# Substitutions in a nanobody against a Pantoea cupin protein

A loop histidine, flanked by tryptophan and threonine, marks the site on the target, a cupin domain-containing protein from an unclassified Pantoea. The binder is a 116-residue nanobody. All structures and effects reported here are computed rather than measured.

Target sequence: MANAELIPNKGSDKIEHKLVLQSGAAWNKQSYEAYLQGKPLISVMRMSLPPVTELPWHTHAIPNTAYVLSGQLTIENKNTGVTYRAKAGEAINETVNSAHRGYTSELGAELVFFTQELKVRSFQNLCLERNLNIRP

Starting binder: EVQLVESGGGLVQAGGSLRLFCAASGFTVSRYDMAWLRQAPGKRREWVALIDTGGRTYYADSVKDRFTISRDNAKNTVSLQMNSLKPEDTAIYFCARIGYYEYDLWGQGTQVTVSS

Here is the predicted structure of the unmutated complex.
């Protein structure tokens, strides 16, 4: 890790780019309604998921995007049972206001995860709730 | 400090009903997805029900139409009403808070035993 930035990119003699994901909808074509309103807080989280791991069923109101660095990630919708599998080099937009979960095969997965909704807010909200009787 | 405490477990005959309670302190339950899970002897812990911040509810297929998760914001509690109980519902039931794609807070659990 420490010296990755010191290693020249030997595989390119020009600027190259590839559009990995551009969408106003979740992986299952559920359209997102609008841009977020409120004070922005953007979080980027790196996640390492072991082989044969199931994450909790959960929901969120804000679109979240995962990029798969290695392995495979499958996303499942609770109500429909429909799944989508993302492999290394792919990105996936999660559904909103609908229970879903991710799980991995024997390959596991390493992800970069992008969110604008506050699971970090969960930590901040926890601190505020612990001080509910603290006056302004 | 942040804490979940379950209560309401006990022994009940098949076909009976039981209501579990999960009291939260140190945070507001309505700001998190909250779940019930259970663990039967010799088995892995399994998800049972979820209530999200908007009040939508979701259930494992094995308990759908028999169990109801609900939230009381005034009392800062989450409840699980269990009807038409079966011996296979025998387990320790846990209340959990969902954080960054993981259960980040657990109660100690409450035993439910359903006799045939």

Numbering is sequential along each chain, not by an antibody scheme. Initially, the binder's first two antigen-binding loops, CDR1 and CDR2, meet target Thr59, while CDR3 reaches target His58 and the nonpolar strand residues Met45, Met47 and Phe113. Each variant is compared with the parent sequence, the best design so far, and only improvements are carried forward.

## Arg56 to Asn, Tyr58 to Asp, Gly99 to Glu

This variant is predicted to bind far more loosely than the parent sequence. In CDR2, Arg56 originally hydrogen-bonds to target Asn97, and Tyr58 rests against target Thr59, Asn79 and Ala99; Gly99 in CDR3 has no stable contact. No reliable complex emerges, perhaps because the shorter CDR2 side chains cannot cover that surface.

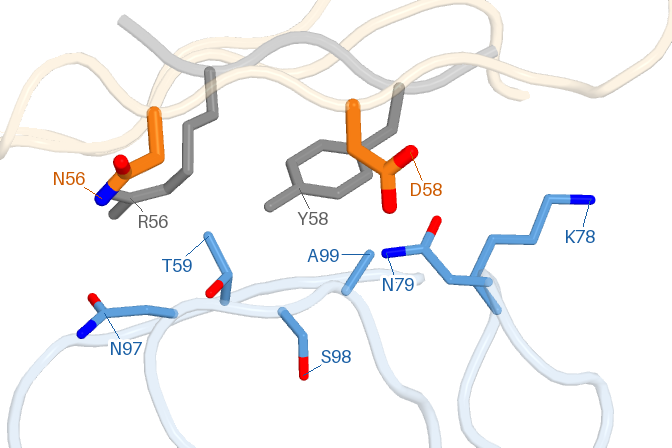
Binder Tyr58 to Asp and Arg56 to Asn (old side chains gray, new orange), with target Thr59, Asn79 and Asn97 in blue. Each close-up shows one of several predicted models, with close polar atoms joined by dashes; some don't hold up in repeat predictions, and the text doesn't count them.

## Gly26 to Ala, Tyr100 to Lys, Glu102 to Arg

Introducing these substitutions sharply lowers predicted affinity. Beforehand, binder Tyr100 lies against target Met45, binder Glu102 grazes target Pro56, and Gly26 in CDR1 has no steady partner. The variant cannot be placed reliably; losing a ring or making CDR3 more positive may be responsible.

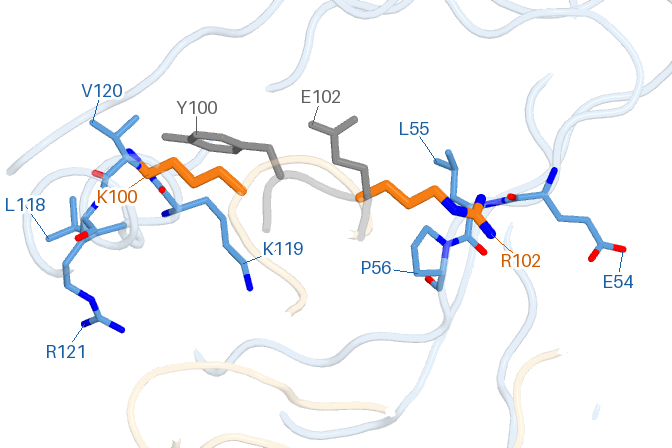
Tyr100 to Lys and Glu102 to Arg, overlaid on the parent pose near target Pro56, Lys119 and Arg121.

## Ile98 to Val, Gly99 to Asp

This CDR3 pair is a predicted improvement and enters the parent sequence. The binder shifts, and its smaller Val98 brushes target Pro56 as well as Trp57 and His58. Binder Asp99 gains a marginal contact with target Arg121. Charge attraction may help, but such light contacts do not clearly explain the gain.

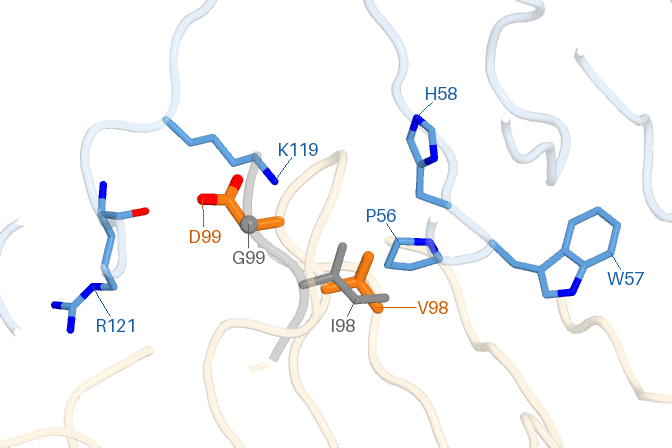
Ile98 to Val and Gly99 to Asp beside target Pro56, Trp57, His58 and Arg121.

## Arg56 to Lys, Asp99 to Gly, Tyr101 to Ser

Put simply, this binder is expected to hold the target much less tightly. It reverses the new aspartate, alters the partner of target Asn97 and removes the CDR3 ring lying against target Met47, His58 and Phe113. Its placement is uncertain, plausibly because serine is too small for that patch.

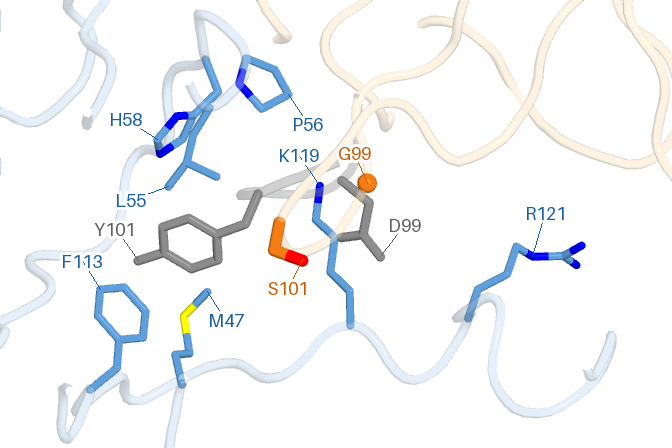
Tyr101 to Ser and Asp99 to Gly, overlaid on the parent pose near target Met47, Phe113 and Arg121.

## Gly26 to Ser, Glu102 to Val

The modelled interaction gains strength, and both substitutions are kept. Where binder Glu102 only grazes target Pro56, Val102 settles against target Leu126 and Glu129 in a shifted pose. Valine offers nonpolar surface to the leucine and avoids a like charge beside the glutamate. Binder Ser26 still lacks a stable contact, though neither substitution is tested alone.

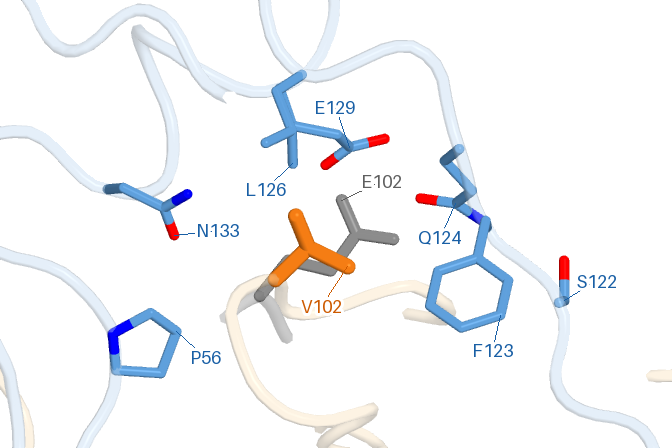
Glu102 to Val beside target Pro56, Leu126 and Glu129.

## Asp33 to Tyr, Tyr100 to Glu

Predicted binding worsens greatly. In the parent sequence, Asp33 in CDR1 hydrogen-bonds to target Thr59, while binder Tyr100 now bonds to target Glu117 and, through its own backbone, to target His58. The variant has no dependable pose. Tyrosine may crowd the threonine, and glutamate may repel target Glu117.

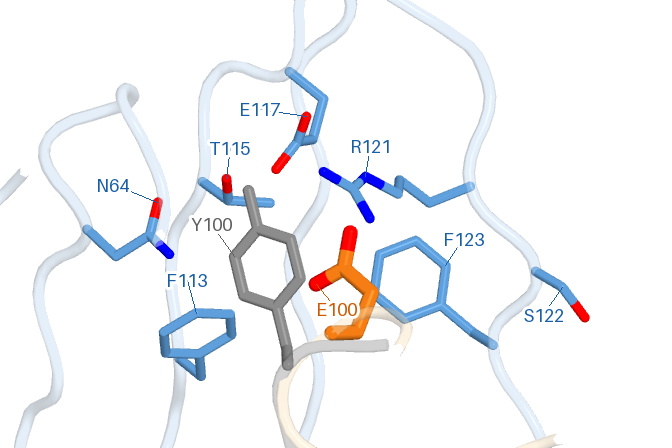
Tyr100 to Glu, overlaid on the parent pose near target Glu117 and Arg121.

## Arg31 to Asp, Tyr58 to Ile, Tyr103 to Ile

This variant is predicted to be far looser than the parent sequence. Originally, the backbone of binder Arg31 bonds to target Lys119, binder Tyr58 covers target Thr59, Lys78, Asn79 and Ala99, and binder Tyr103 meets target Pro56. No clear arrangement results; branched isoleucines may replace flat rings poorly.

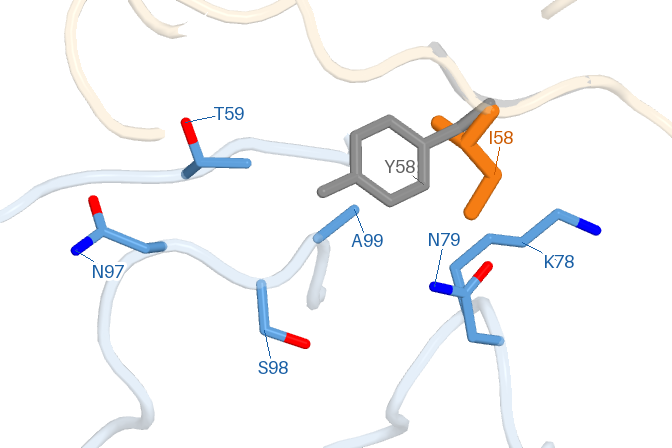
Tyr58 to Ile, overlaid on the parent pose near target Thr59, Lys78, Asn79 and Ala99.

## Val98 to Ala, Val102 to Ala

Introducing two alanines into CDR3 greatly lowers computed affinity. Binder position 98 loses target His58, and position 102 only skims target Pro56 and Leu126. The pose moves, and binder Tyr100 loses its bond to target Glu117. Single methyl groups appear too small to maintain the packing.

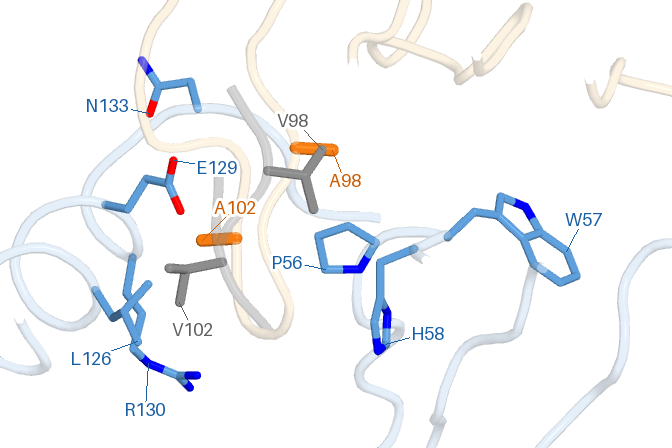
Val98 to Ala and Val102 to Ala beside target His58, Leu126 and Glu129.

## Val98 to Ile, Tyr101 to Pro

This pair is a large predicted regression. In the parent sequence, binder Val98 touches target His58, while binder Tyr101 nestles among target Met47, Leu55, His58 and Phe113 and hydrogen-bonds to Glu94 and, through its backbone, Asn133. Proline lacks both the aromatic ring and the backbone amide hydrogen, which may explain why no reliable complex appears.

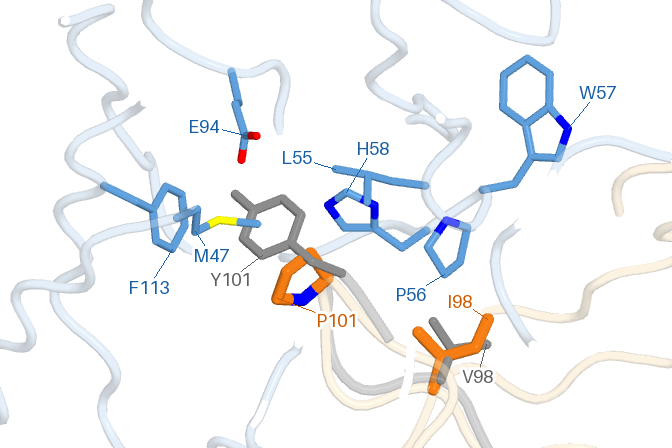
Tyr101 to Pro and Val98 to Ile, overlaid on the parent pose near target Met47, His58 and Glu94.

## Leu50 to Val, Val98 to Ile

In short, these conservative substitutions make the predicted hold much weaker. Leu50 in CDR2 originally leans on target Trp57, and the variant's contacts are unresolved. Valine may fall short of the tryptophan. The starting binder accommodates Ile98, although that residue could fit the shifted interface less well.

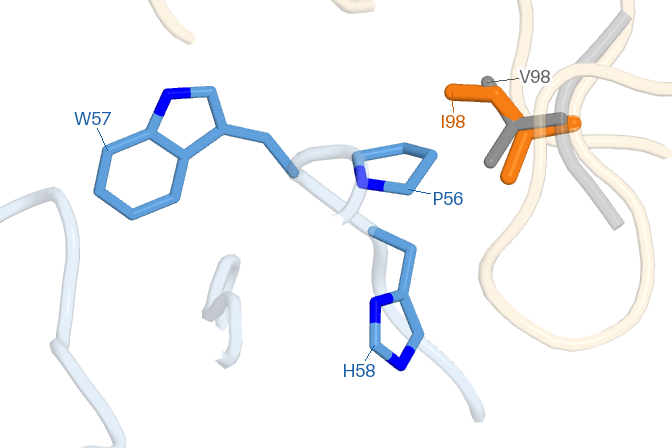
Val98 to Ile, overlaid on the parent pose near target Pro56, Trp57 and His58.

## Tyr58 to Arg, Asp104 to Ala

The modelled interaction loses much of its strength. Asp104 in CDR3 has no lasting target contact, whereas binder Tyr58 lies against target Lys78, where arginine could be repelled. With no trustworthy pose and two substitutions together, that explanation remains tentative.

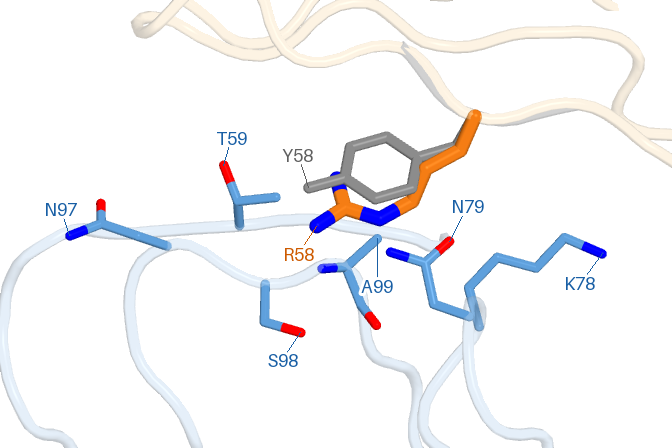
Tyr58 to Arg, overlaid on the parent pose near target Thr59, Lys78 and Asn79.

## Arg56 to Asn, Tyr101 to Pro

Computed binding worsens severely. Binder Arg56 originally bonds to the backbone and side chain of target Asn97, which the shorter asparagine may not reach. Proline again removes the ring facing target Met47 and Phe113. Either loss could account for the variant's uncertain placement.

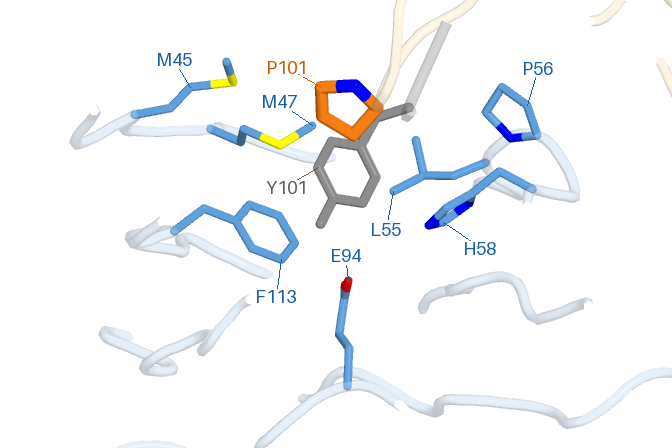
Tyr101 to Pro beside target Met47, His58, Glu94 and Phe113.

## Asp33 to Ser, Tyr101 to Gly

This variant is expected to bind far more loosely. Binder Ser33 meets target His58 and keeps the bond to the Thr59 backbone, but not to its side chain. Binder Gly101 merely brushes target Leu55, Pro56 and His58. The binder shifts, and its Tyr58 and Tyr59 release target Lys78. New bonds to target Thr59 and Ser43 apparently cannot offset the lost packing.

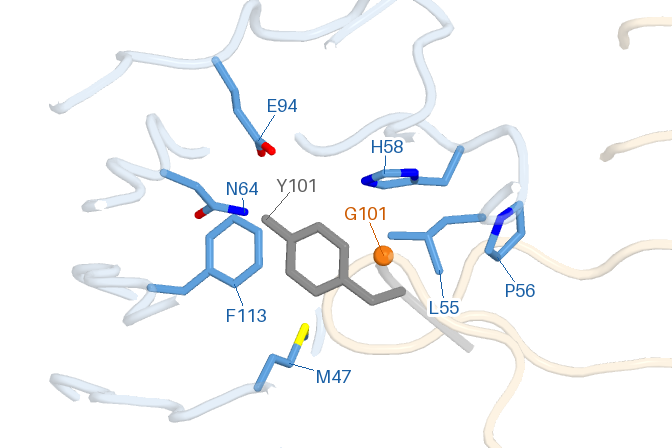
Tyr101 to Gly beside target Met47, Leu55, His58 and Phe113.

## Tyr32 to Gln, Asp33 to Gln, Tyr59 to Leu

Introducing these substitutions raises predicted affinity, and all three are carried forward. Binder Gln33 preserves both bonds to target Thr59 and adds packing against His58, plausibly through its greater length. Binder Gln32 gives up a faint contact with target Arg121, and binder Leu59 retains the backbone bond to target Lys78.

As the pose adjusts, binder Asp52 bonds to target Thr59 and binder Tyr101 reaches target His60, while binder Tyr100 loses its bond to target Glu117. No single substitution can be credited.

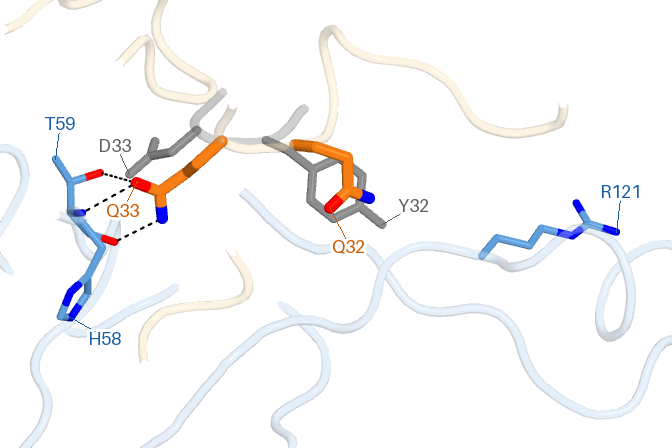
Asp33 to Gln and Tyr32 to Gln beside target His58, Thr59 and Arg121.

## Tyr100 to Phe, Tyr101 to His

This pair is a predicted step back from the parent sequence. Binder Phe100 contacts target Met45, His60 and Phe113 but loses its backbone bond to target His58. Binder His101 bonds to target His58 instead of Asn64 and no longer reaches Met45. CDR2 also loses packing against target Trp57 and Lys78, suggesting that aromatic character alone does not preserve the fit.

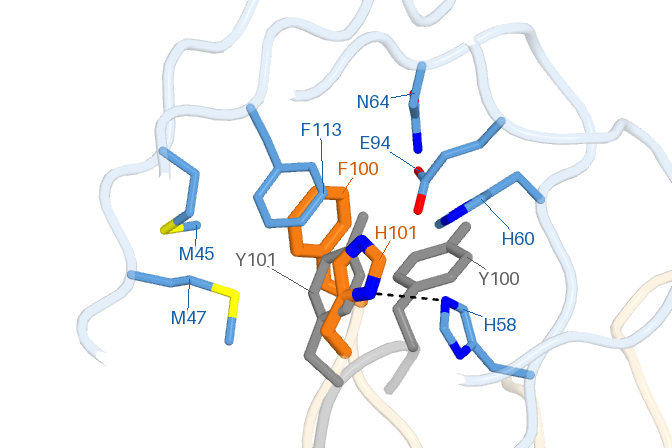
Tyr100 to Phe and Tyr101 to His beside target Met45, His58, Asn64 and Phe113.

## Leu50 to Tyr, Arg56 to Gly

Put simply, the binder is predicted to stick less tightly. Its Tyr50 adds hydrogen bonds to target Thr59, but its Gly56 loses target Asn97. In the shifted pose, binder Gln33 and Tyr58 stop packing against Thr59, and binder Asp52 loses its bond there. The larger ring may displace the threonine's existing partners.

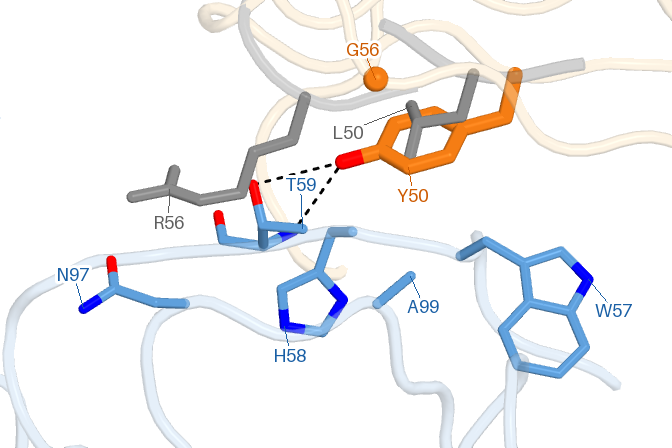
Leu50 to Tyr and Arg56 to Gly beside target Trp57, Thr59 and Asn97.

## The final design and what the target favors

The best design combines Gly26 to Ser, Tyr32 to Gln, Asp33 to Gln, Tyr59 to Leu, Ile98 to Val, Gly99 to Asp and Glu102 to Val. It is predicted to bind far better than the starting binder, with a confidently modelled interface.

Final binder: EVQLVESGGGLVQAGGSLRLFCAASSFTVSRQQMAWLRQAPGKRREWVALIDTGGRTYLADSVKDRFTISRDNAKNTVSLQMNSLKPEDTAIYFCARVDYYVYDLWGQGTQVTVSS

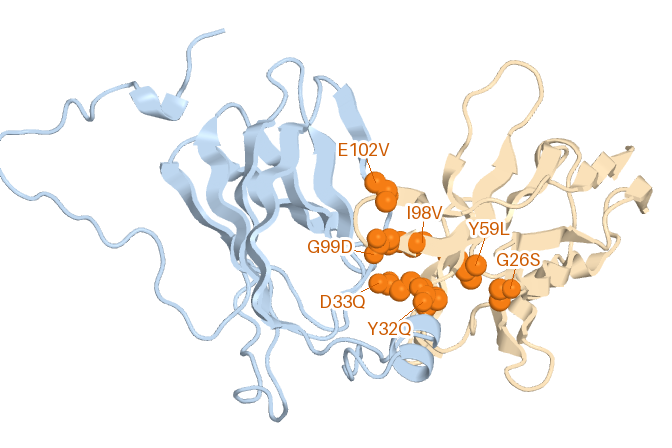
The final complex, with the target pale blue, the binder pale orange and side chains that differ from the start as orange spheres.

The predictions favor a binder that surrounds the target loop from Pro56 to His60. In CDR3, they favor Tyr101, whose ring covers target Met45, Met47 and Phe113 while it hydrogen-bonds to Asn64. Binder Tyr100 lies against the two target histidines, and binder Tyr103 against target Pro56. Valines at binder positions 98 and 102 fare better than a pair of alanines.

Target Thr59 suits polar partners, here binder Gln33 and Asp52, with the ring of binder Tyr58 alongside. Target Asn97 suits the long hydrogen-bond donor Arg56. Binder Trp47 and Leu50 supply nonpolar surface for target Trp57, and framework Asp61 forms a salt bridge with target Lys78, although binder positions 47 and 61 are never varied.

The predictions disfavor replacing binder tyrosines 58, 100 and 101, shortening Arg56, or resizing Leu50. Because every variant combines substitutions, these preferences for individual positions remain inferences.